Designing an antibody Fv against UPF0237 protein RUM_06200

Target, UPF0237 protein RUM_06200: MRAVVTVIGKDNVGILHQVSGICAEYRANVIEVTQSVLQDLFAMIMLVDISAMTTDFAVLSDRMNQLGEELGLSIHTMHEDIFNSMHRI

Starting Fv, numbered sequentially along each chain: VH: EVQLQQSGPELVKPGASVKMSCKASGYSFIVSIMHWVKQKPGQGLEWIGFISLFFDDIKYNEKFKGKATLTSDKSSSTAYMELSSLTSKDSAVYYCARIDIIEPRMDYWGQGTTLTVSS VL: DVLMTQTPLSLPVSLGDQASISCRSSQSLLIRDEVNVLEWYLQKPGQSPKLLIYKASNRASGVPDRFSGSGSGTDFTLKISRVEAEDLGVYYCFQHGSSPLTFGGGTKLEIK

This is the structural model for those sequences.
């Protein structure tokens, strides 16, 4: 089963490292990373396999939100099927 | 504040094509997904499709494949819809509506473009 | 295609009354036993649709608390606890769980 992590905000050093580090901590496997910069806006979407996670989805989501608050970024986590309902279907 | 400004009304002849626009301001266009919706006079709403600028992805309602073509111009923050082989059944108001990549809901709508197809 | 059926088609009410509008989907809109991918819109005369409710029960920014959404799966309800003149228009439910995305047929709120 897969989740989507979205990161939006002003570009900072090491954003990918920190987000993927949280994924590794929870045994969530990063499948794909797509990023784009438009003017000063950084946007990254990370597709993550959460099938082998030992914790609940909510724990991952809360931890990512906390990272966003620490870095001044908008970081959100949602199940892939919810993300796709209006974004990619 | 987010705003979507659509192009003005169109009066066209059957068999022609028309290209209408939806210009976005107040947010980054590239992190948006632009939806298009049809409303015939006195009738309900019908989803046409979307164009995602972040994923370079386009999805059509099967009913509108071959009728509608969605494009965009990132440098001008403008989404376009072209309707081809027009008939009187295409006379309607057409709306654009946007979703950002975080929350899947259409929270901002353009004012609509009225298309009249008349002989 | 997911069929969205709204009842009633027309709803005459007096100012101050409660109004209740039903939306039924031909398949469940509940994703992962967690999120209903169902929205409610109001289209006032001469205006674009405006979002009222998302995820079946969450009010959009700036929507008065007299509007509430409820339901799950296939049966959903929009309630207006105390109808005001500014509430006139056509209400649409909308699903985004399956392509093509589909709207209900609309319910016209008329003040009588």
């Amino acid at each position: 089963m897969r989740a989507v992590v979205t990161v939006i905000g002003k570009d900072n050093v090491g954003i990918l490292h920190q987000v993927s580090g949280i994924c590794a901590e929870y045994r969530a496997n990063v499948i794909e990373v797509t990023q784009s910069v438009l003017q000063d806006l950084f946007a990254m979407i990370m597709l993550v396999d959460i099938s082998a996670m030992t914790t609940d989805f909510a724990v991952l989501s809360d931890r990512m939100n906390q990272l966003g608050e620490e870095l001044g970024l908008s970081i959100h986590t949602m199940h892939e099927d919810i993300f796709n309902s209006m974004h990619r279907i | 504040e987010v705003q979507l400004q659509q192009s003005g009304p169109e009066l066209v002849k059957p068999g022609a094509s028309v290209k209408m626009s939806c210009k976005a301001s107040g947010y980054s266009f590239i992190v948006s997904i632009m939806h298009w919706v049809k409303q015939k006079p006195g009738q309900g709403l019908e989803w046409i499709g979307f164009i995602s600028l972040f994923f370079d992805d386009i999805k059509y309602n099967e009913k509108f494949k071959g009728k509608a073509t969605l494009t965009s111009d990132k440098s001008s923050s403008t989404a376009y819809m072209e309707l081809s082989s027009l008939t009187s059944k295409d006379s309607a108001v057409y709306y654009c509506a946007r979703i950002d990549i975080i929350e899947p809901r259409m929270d901002y709508w353009g004012q609509g473009t009225t298309l009249t197809v008349s002989s | 295609d997911v069929l969205m059926t709204q009842t009633p088609l027309s709803l005459p009410v007096s100012l101050g009354d409660q109004a209740s509008i039903s939306c039924r989907s031909s398949q469940s809109l509940l994703i992962r036993d967690e999120v209903n991918v169902l929205e409610w819109y109001l289209q006032k005369p001469g205006q674009s649709p405006k979002l009222l409710i998302y995820k079946a029960s969450n009010r959009a920014s700036g929507v008065p608390d007299r509007f509430s959404g409820s339901g799950s799966g296939t049966d959903f309800t929009l309630k207006i606890s105390r109808v005001e003149a500014e509430d006139l228009g056509v209400y649409y439910c909308f699903q985004h769980g399956s392509s093509p995305l589909t709207f209900g047929g609309g319910t016209k709120l008329e003040i009588k």

All structures and effects on binding described here were predicted by a computer model, not measured.

Trial 1. Heavy I33S scored level with the starting design, which remained the current lead. The isoleucine, in CDR-H1, had rested against target H87, whereas the smaller serine only grazed target M86 and H87. Heavy P104 also lost contact with that histidine, so this packing appeared dispensable here.

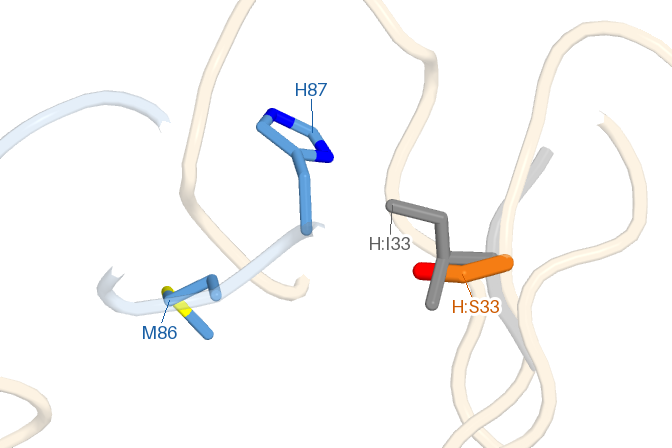
Heavy I33S beside target M86 and H87, with the old side chain in gray, the new one in orange and target residues in blue. The close-ups each come from a single predicted structure, whose polar contacts are dashed; the description keeps to bonds found in a majority of the models.

Trial 2. Heavy V31F/I33V left predicted binding about the same and was not kept. At heavy position 31, phenylalanine turned a marginal contact into packing against target I8, S36, L41 and A43, while heavy V33 still met target H87. Losses elsewhere, including the backbone hydrogen bond from heavy I101 to target H87, may have offset the added surface.

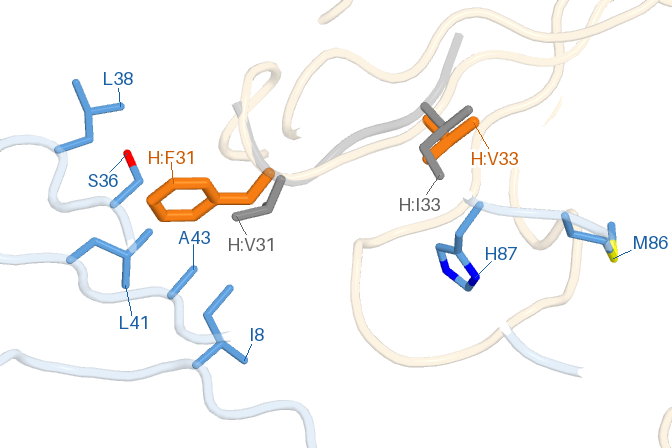
Heavy V31F/I33V with target I8, S36, L38, L41, A43, M86 and H87.

Trial 3. Heavy F55L/I99A scored neither above nor below the current lead and was set aside. In CDR-H2, heavy F55 had spanned target I45, F83 and R88, of which leucine reached only I45. In CDR-H3, alanine gave up the contact with target M86. New packing, such as heavy I102 against target T6, may have compensated.

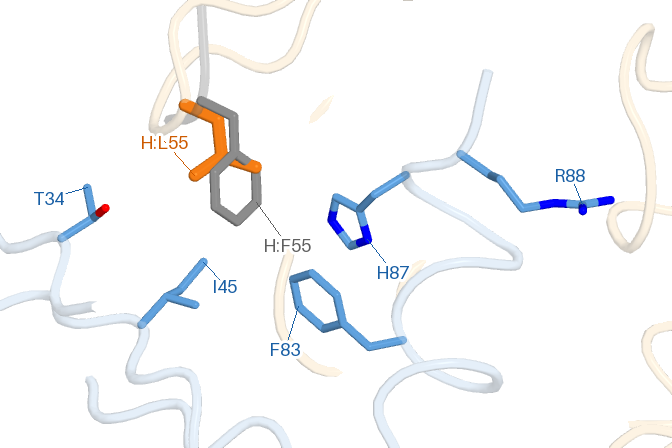
Heavy F55L with target T34, I45, F83, H87 and R88.

Trial 4. Heavy I101F with light S99L made no clear difference to predicted binding, and the current lead stood. The CDR-H3 phenylalanine preserved the packing against target I45 and H87 and the backbone hydrogen bond to the latter, but lost target I8. The CDR-L3 leucine met target I89, as serine had. Neither larger side chain found a new partner.

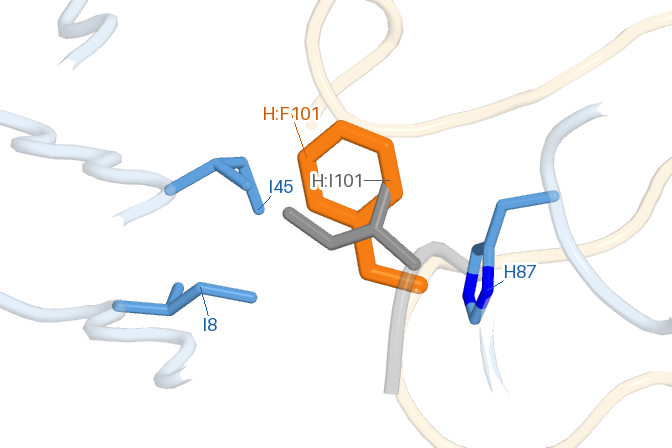
Heavy I101F with target I8, I45 and H87.

Trial 5. Heavy F50L with light G97Y scored on a par with the current lead, so neither was retained. Heavy F50 had lain along target H87, R88 and I89, and light G97 had skimmed target S85. Neither replacement held a consistent contact. The contacts do not readily explain why losing the heavy-chain ring cost so little.

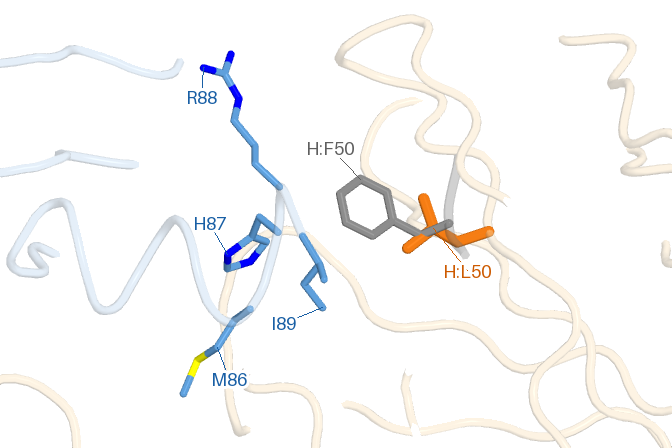
Heavy F50L with target M86, H87, R88 and I89.

Trial 6. Heavy I99T was predicted to leave binding essentially unchanged and was not adopted. Threonine sat against target M86 just as isoleucine had. Both are branched at the beta carbon, which suggests that a shorter side chain of similar shape was enough for this contact.

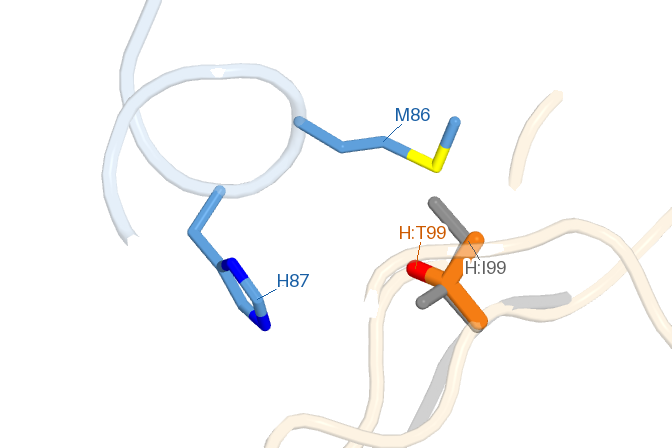
Heavy I99T with target M86 and H87.

Trial 7. Heavy S52N was predicted to improve binding and became the current lead. The CDR-H2 serine had hardly reached target H87, but asparagine formed a hydrogen bond to that residue's backbone. The longer polar side chain probably bridged a gap that the hydroxyl could not. Nearby, heavy F55 gained target T34, while heavy F50 lost target I89.

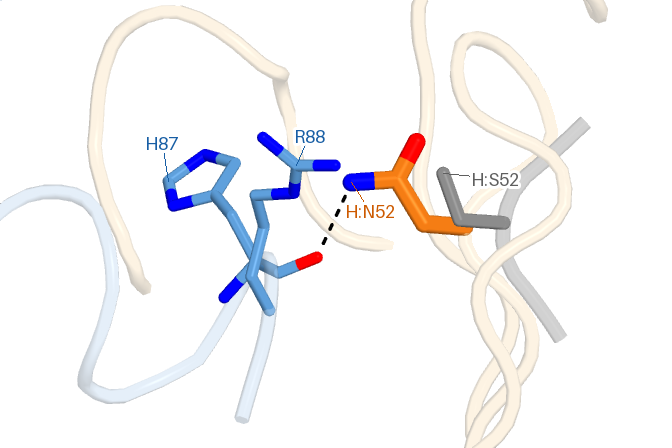
Heavy S52N with target H87 and R88.

Trial 8. Heavy F54L with light F94G scored far below the current lead and was discarded. Heavy F54 had covered a strand surface formed by target T34, Q35, S36, A43, M44 and I45, and light F94 had touched target M86. The model could not place this variant reliably, so its new contacts are unknown. Lost aromatic packing is a plausible cause, but either mutation, or both, could be responsible.

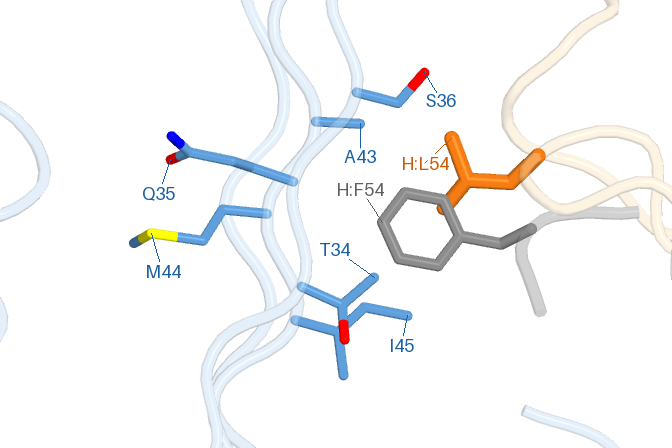
Heavy F54L with target T34, Q35, S36, A43, M44 and I45.

Trial 9. Heavy I33S/I99V scored far above the current lead, and both mutations were carried forward. Heavy S33 replaced nonpolar packing with hydrogen bonds to target H87 and the backbone of target M86. Heavy V99 touched both residues, where isoleucine had met only the methionine. Heavy H35 and F50 also closed in on target M86, and heavy N52 gained a hydrogen bond to target H87, although the heavy I101 backbone lost its own. Heavy I33S alone had been neutral in trial 1, so any benefit from the serine seems to require heavy N52, V99 or both.

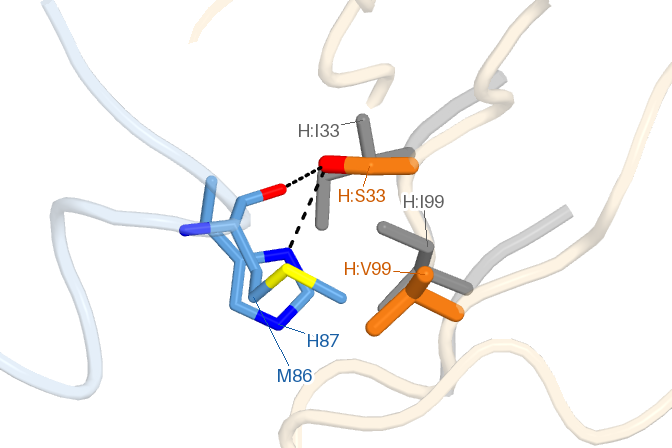
Heavy I33S/I99V with target M86 and H87.

Trial 10. Heavy S33V/I58T was predicted to impair binding severely and was dropped. Valine could lie against target H87 but had no hydroxyl to maintain the serine's hydrogen bonds, and heavy N52 lost its bond to that histidine too. Heavy position 58 only brushed target I89 before and after. This points to the disrupted polar network as the likelier cause, though the mutations were not separated.

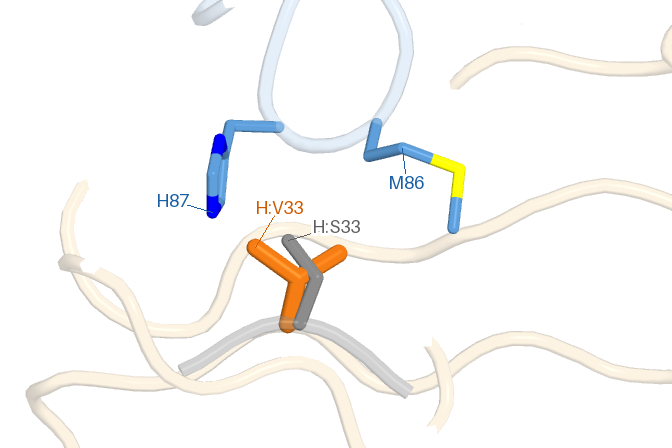
Heavy S33V with target M86 and H87.

Trial 11. Heavy D100T/I102Q scored above the current lead and replaced it. Heavy I102 had packed only against target H76. Glutamine lay across target T6, I8, S74 and H76, hydrogen bonded to the side chains and backbones of target T6 and S74, and used its own backbone to bond to target H76. Heavy position 100 kept its backbone bond to target H87. An amide seems well suited to these hydroxyl-bearing strands, although removing the aspartate's charge may also have contributed.

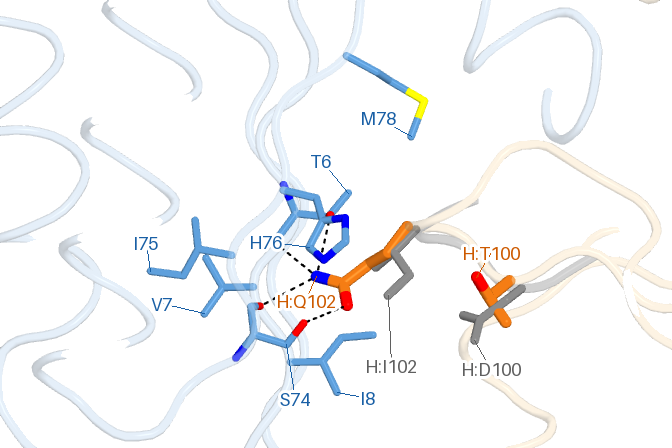
Heavy D100T/I102Q with target T6, V7, I8, S74, I75, H76 and M78.

Trial 12. With heavy I101V and light L101M, predicted binding held steady, and the current lead stayed. Valine retained target T6, I45 and F83 while exchanging target I8 for H87. The CDR-L3 methionine settled against target M86, which leucine had scarcely reached. These modest hydrophobic rearrangements apparently offered no net advantage.

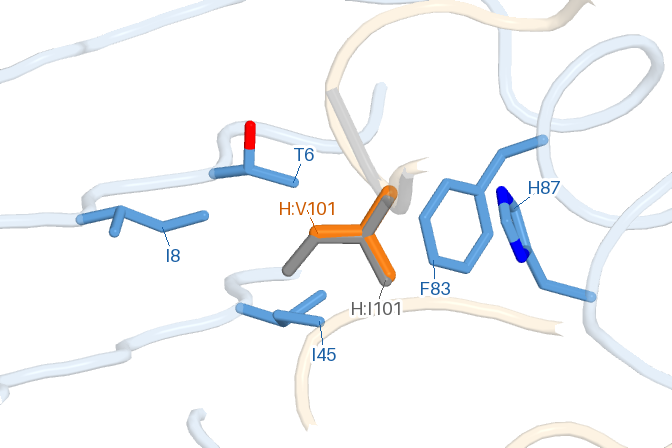
Heavy I101V with target T6, I8, I45, F83 and H87.

Trial 13. Heavy P104A roughly tied with the current lead and was not kept. Proline had contacted target M78 and I82, while alanine contacted target M78 and M86. In the same loop, heavy E103 gained hydrogen bonds to target H76 and H87, but heavy I101 lost target T6 and I8. The gains and losses may have cancelled.

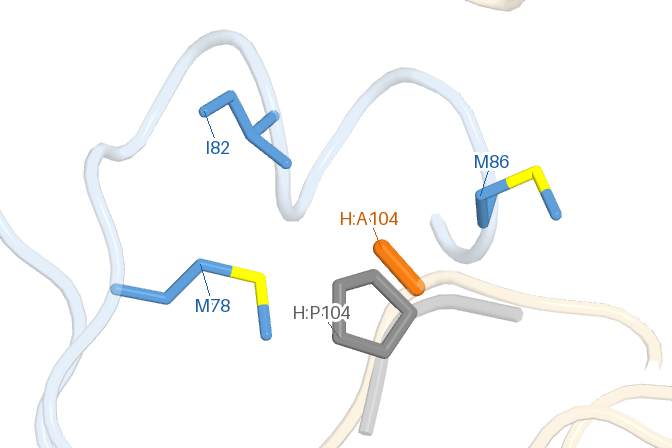
Heavy P104A with target M78, I82 and M86.

Trial 14. Heavy E103K had no appreciable effect on predicted binding and was passed over. Glutamate had been at the fringe of target H76 and M78, and lysine only skirted the latter. Heavy Q102 lost its backbone bond to target H76. The charge reversal was probably tolerated because neither side chain engaged the target closely.

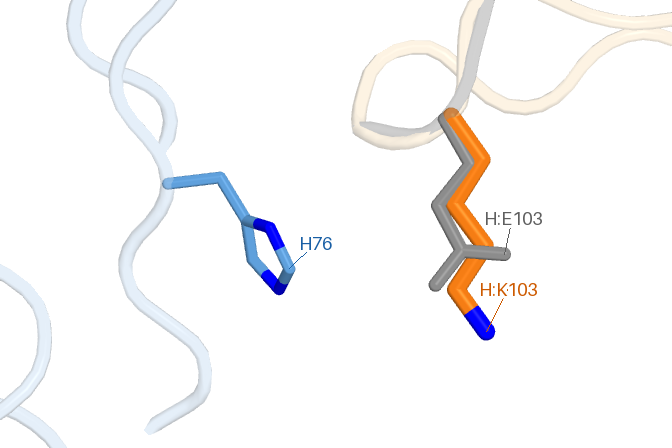
Heavy E103K with target H76.

Trial 15. Heavy S33E with light R32L was predicted to impair binding greatly, and neither was carried forward. Glutamate still hydrogen bonded to target H87 but lost the bond to the target M86 backbone, and heavy H35 and F50 lost their hold on that methionine. In CDR-L1, leucine packed against target H79, D81 and I82 but gave up the arginine's salt bridge to target D81. Crowding near target M86, the missing charge pair, or both could explain the drop.

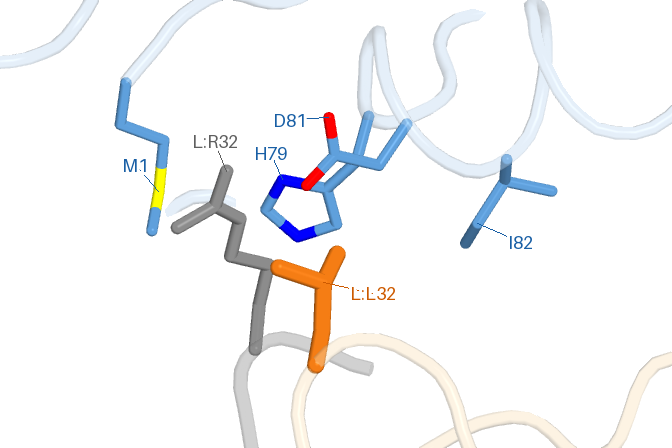
Light R32L with target M1, H79, D81 and I82.

Trial 16. Light L101Q scored about even with the current lead and was not adopted. Leucine had made only glancing contact with target S85 and M86, whereas glutamine hydrogen bonded to the target S85 backbone. That bond may only have repaid the cost of taking the amide out of water.

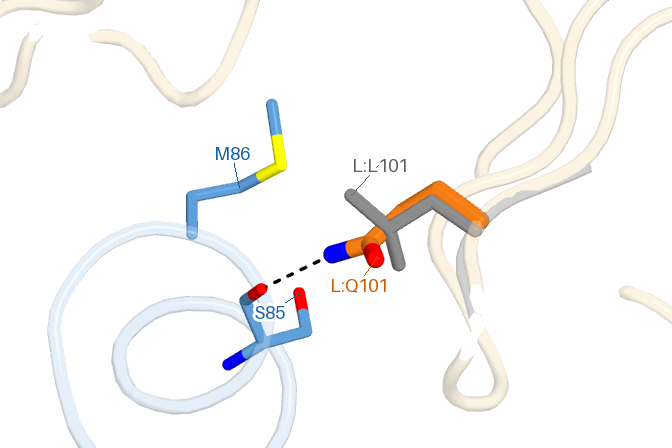
Light L101Q with target S85 and M86.

The best design overall came from trial 11. It carried heavy I33S/S52N/I99V/D100T/I102Q with an unchanged light chain, scored far above the start, and had a confidently predicted interface.

Final design: VH: EVQLQQSGPELVKPGASVKMSCKASGYSFIVSSMHWVKQKPGQGLEWIGFINLFFDDIKYNEKFKGKATLTSDKSSSTAYMELSSLTSKDSAVYYCARVTIQEPRMDYWGQGTTLTVSS VL: DVLMTQTPLSLPVSLGDQASISCRSSQSLLIRDEVNVLEWYLQKPGQSPKLLIYKASNRASGVPDRFSGSGSGTDFTLKISRVEAEDLGVYYCFQHGSSPLTFGGGTKLEIK

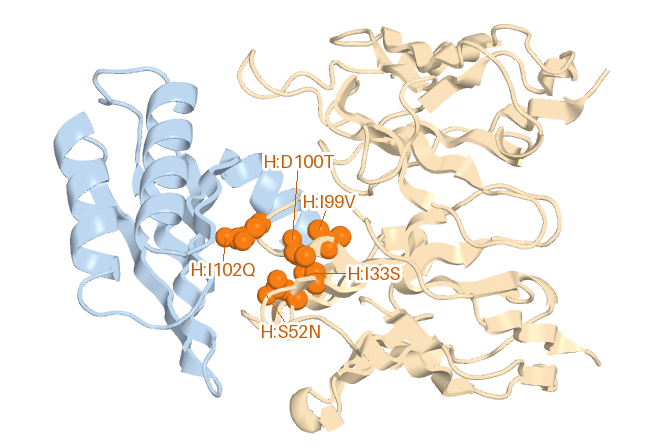
The final complex, with the target in pale blue, the binder in pale orange and side chains that differ from the start as orange spheres.

Against this target, the predictions favor compact hydrogen-bonding side chains around target M86 and H87. Serine at heavy 33 and asparagine at heavy 52 filled that role, alongside heavy H35 and packing from heavy V99 and F50. They are best treated as a set, since the serine brought no gain alone. At the strands bearing target T6 and S74, the predictions favor glutamine at heavy 102, tested together with threonine at heavy 100.

They also favor keeping an aromatic ring at heavy 54 over target T34 to S36 and I45, a hydrophobic residue at heavy 101 near target I45, and arginine at light 32 opposite target D81. The combinations to avoid are those that replaced heavy S33 with valine or glutamate, the latter while removing light R32, or that stripped the rings from heavy F54 and light F94. Each large loss came from paired mutations, so individual blame remains an inference. Variants with extra bulk at heavy 31 or 101, or an added hydrogen bond at light 101, brought no predicted gain, so a new contact alone is weak grounds for keeping a mutation.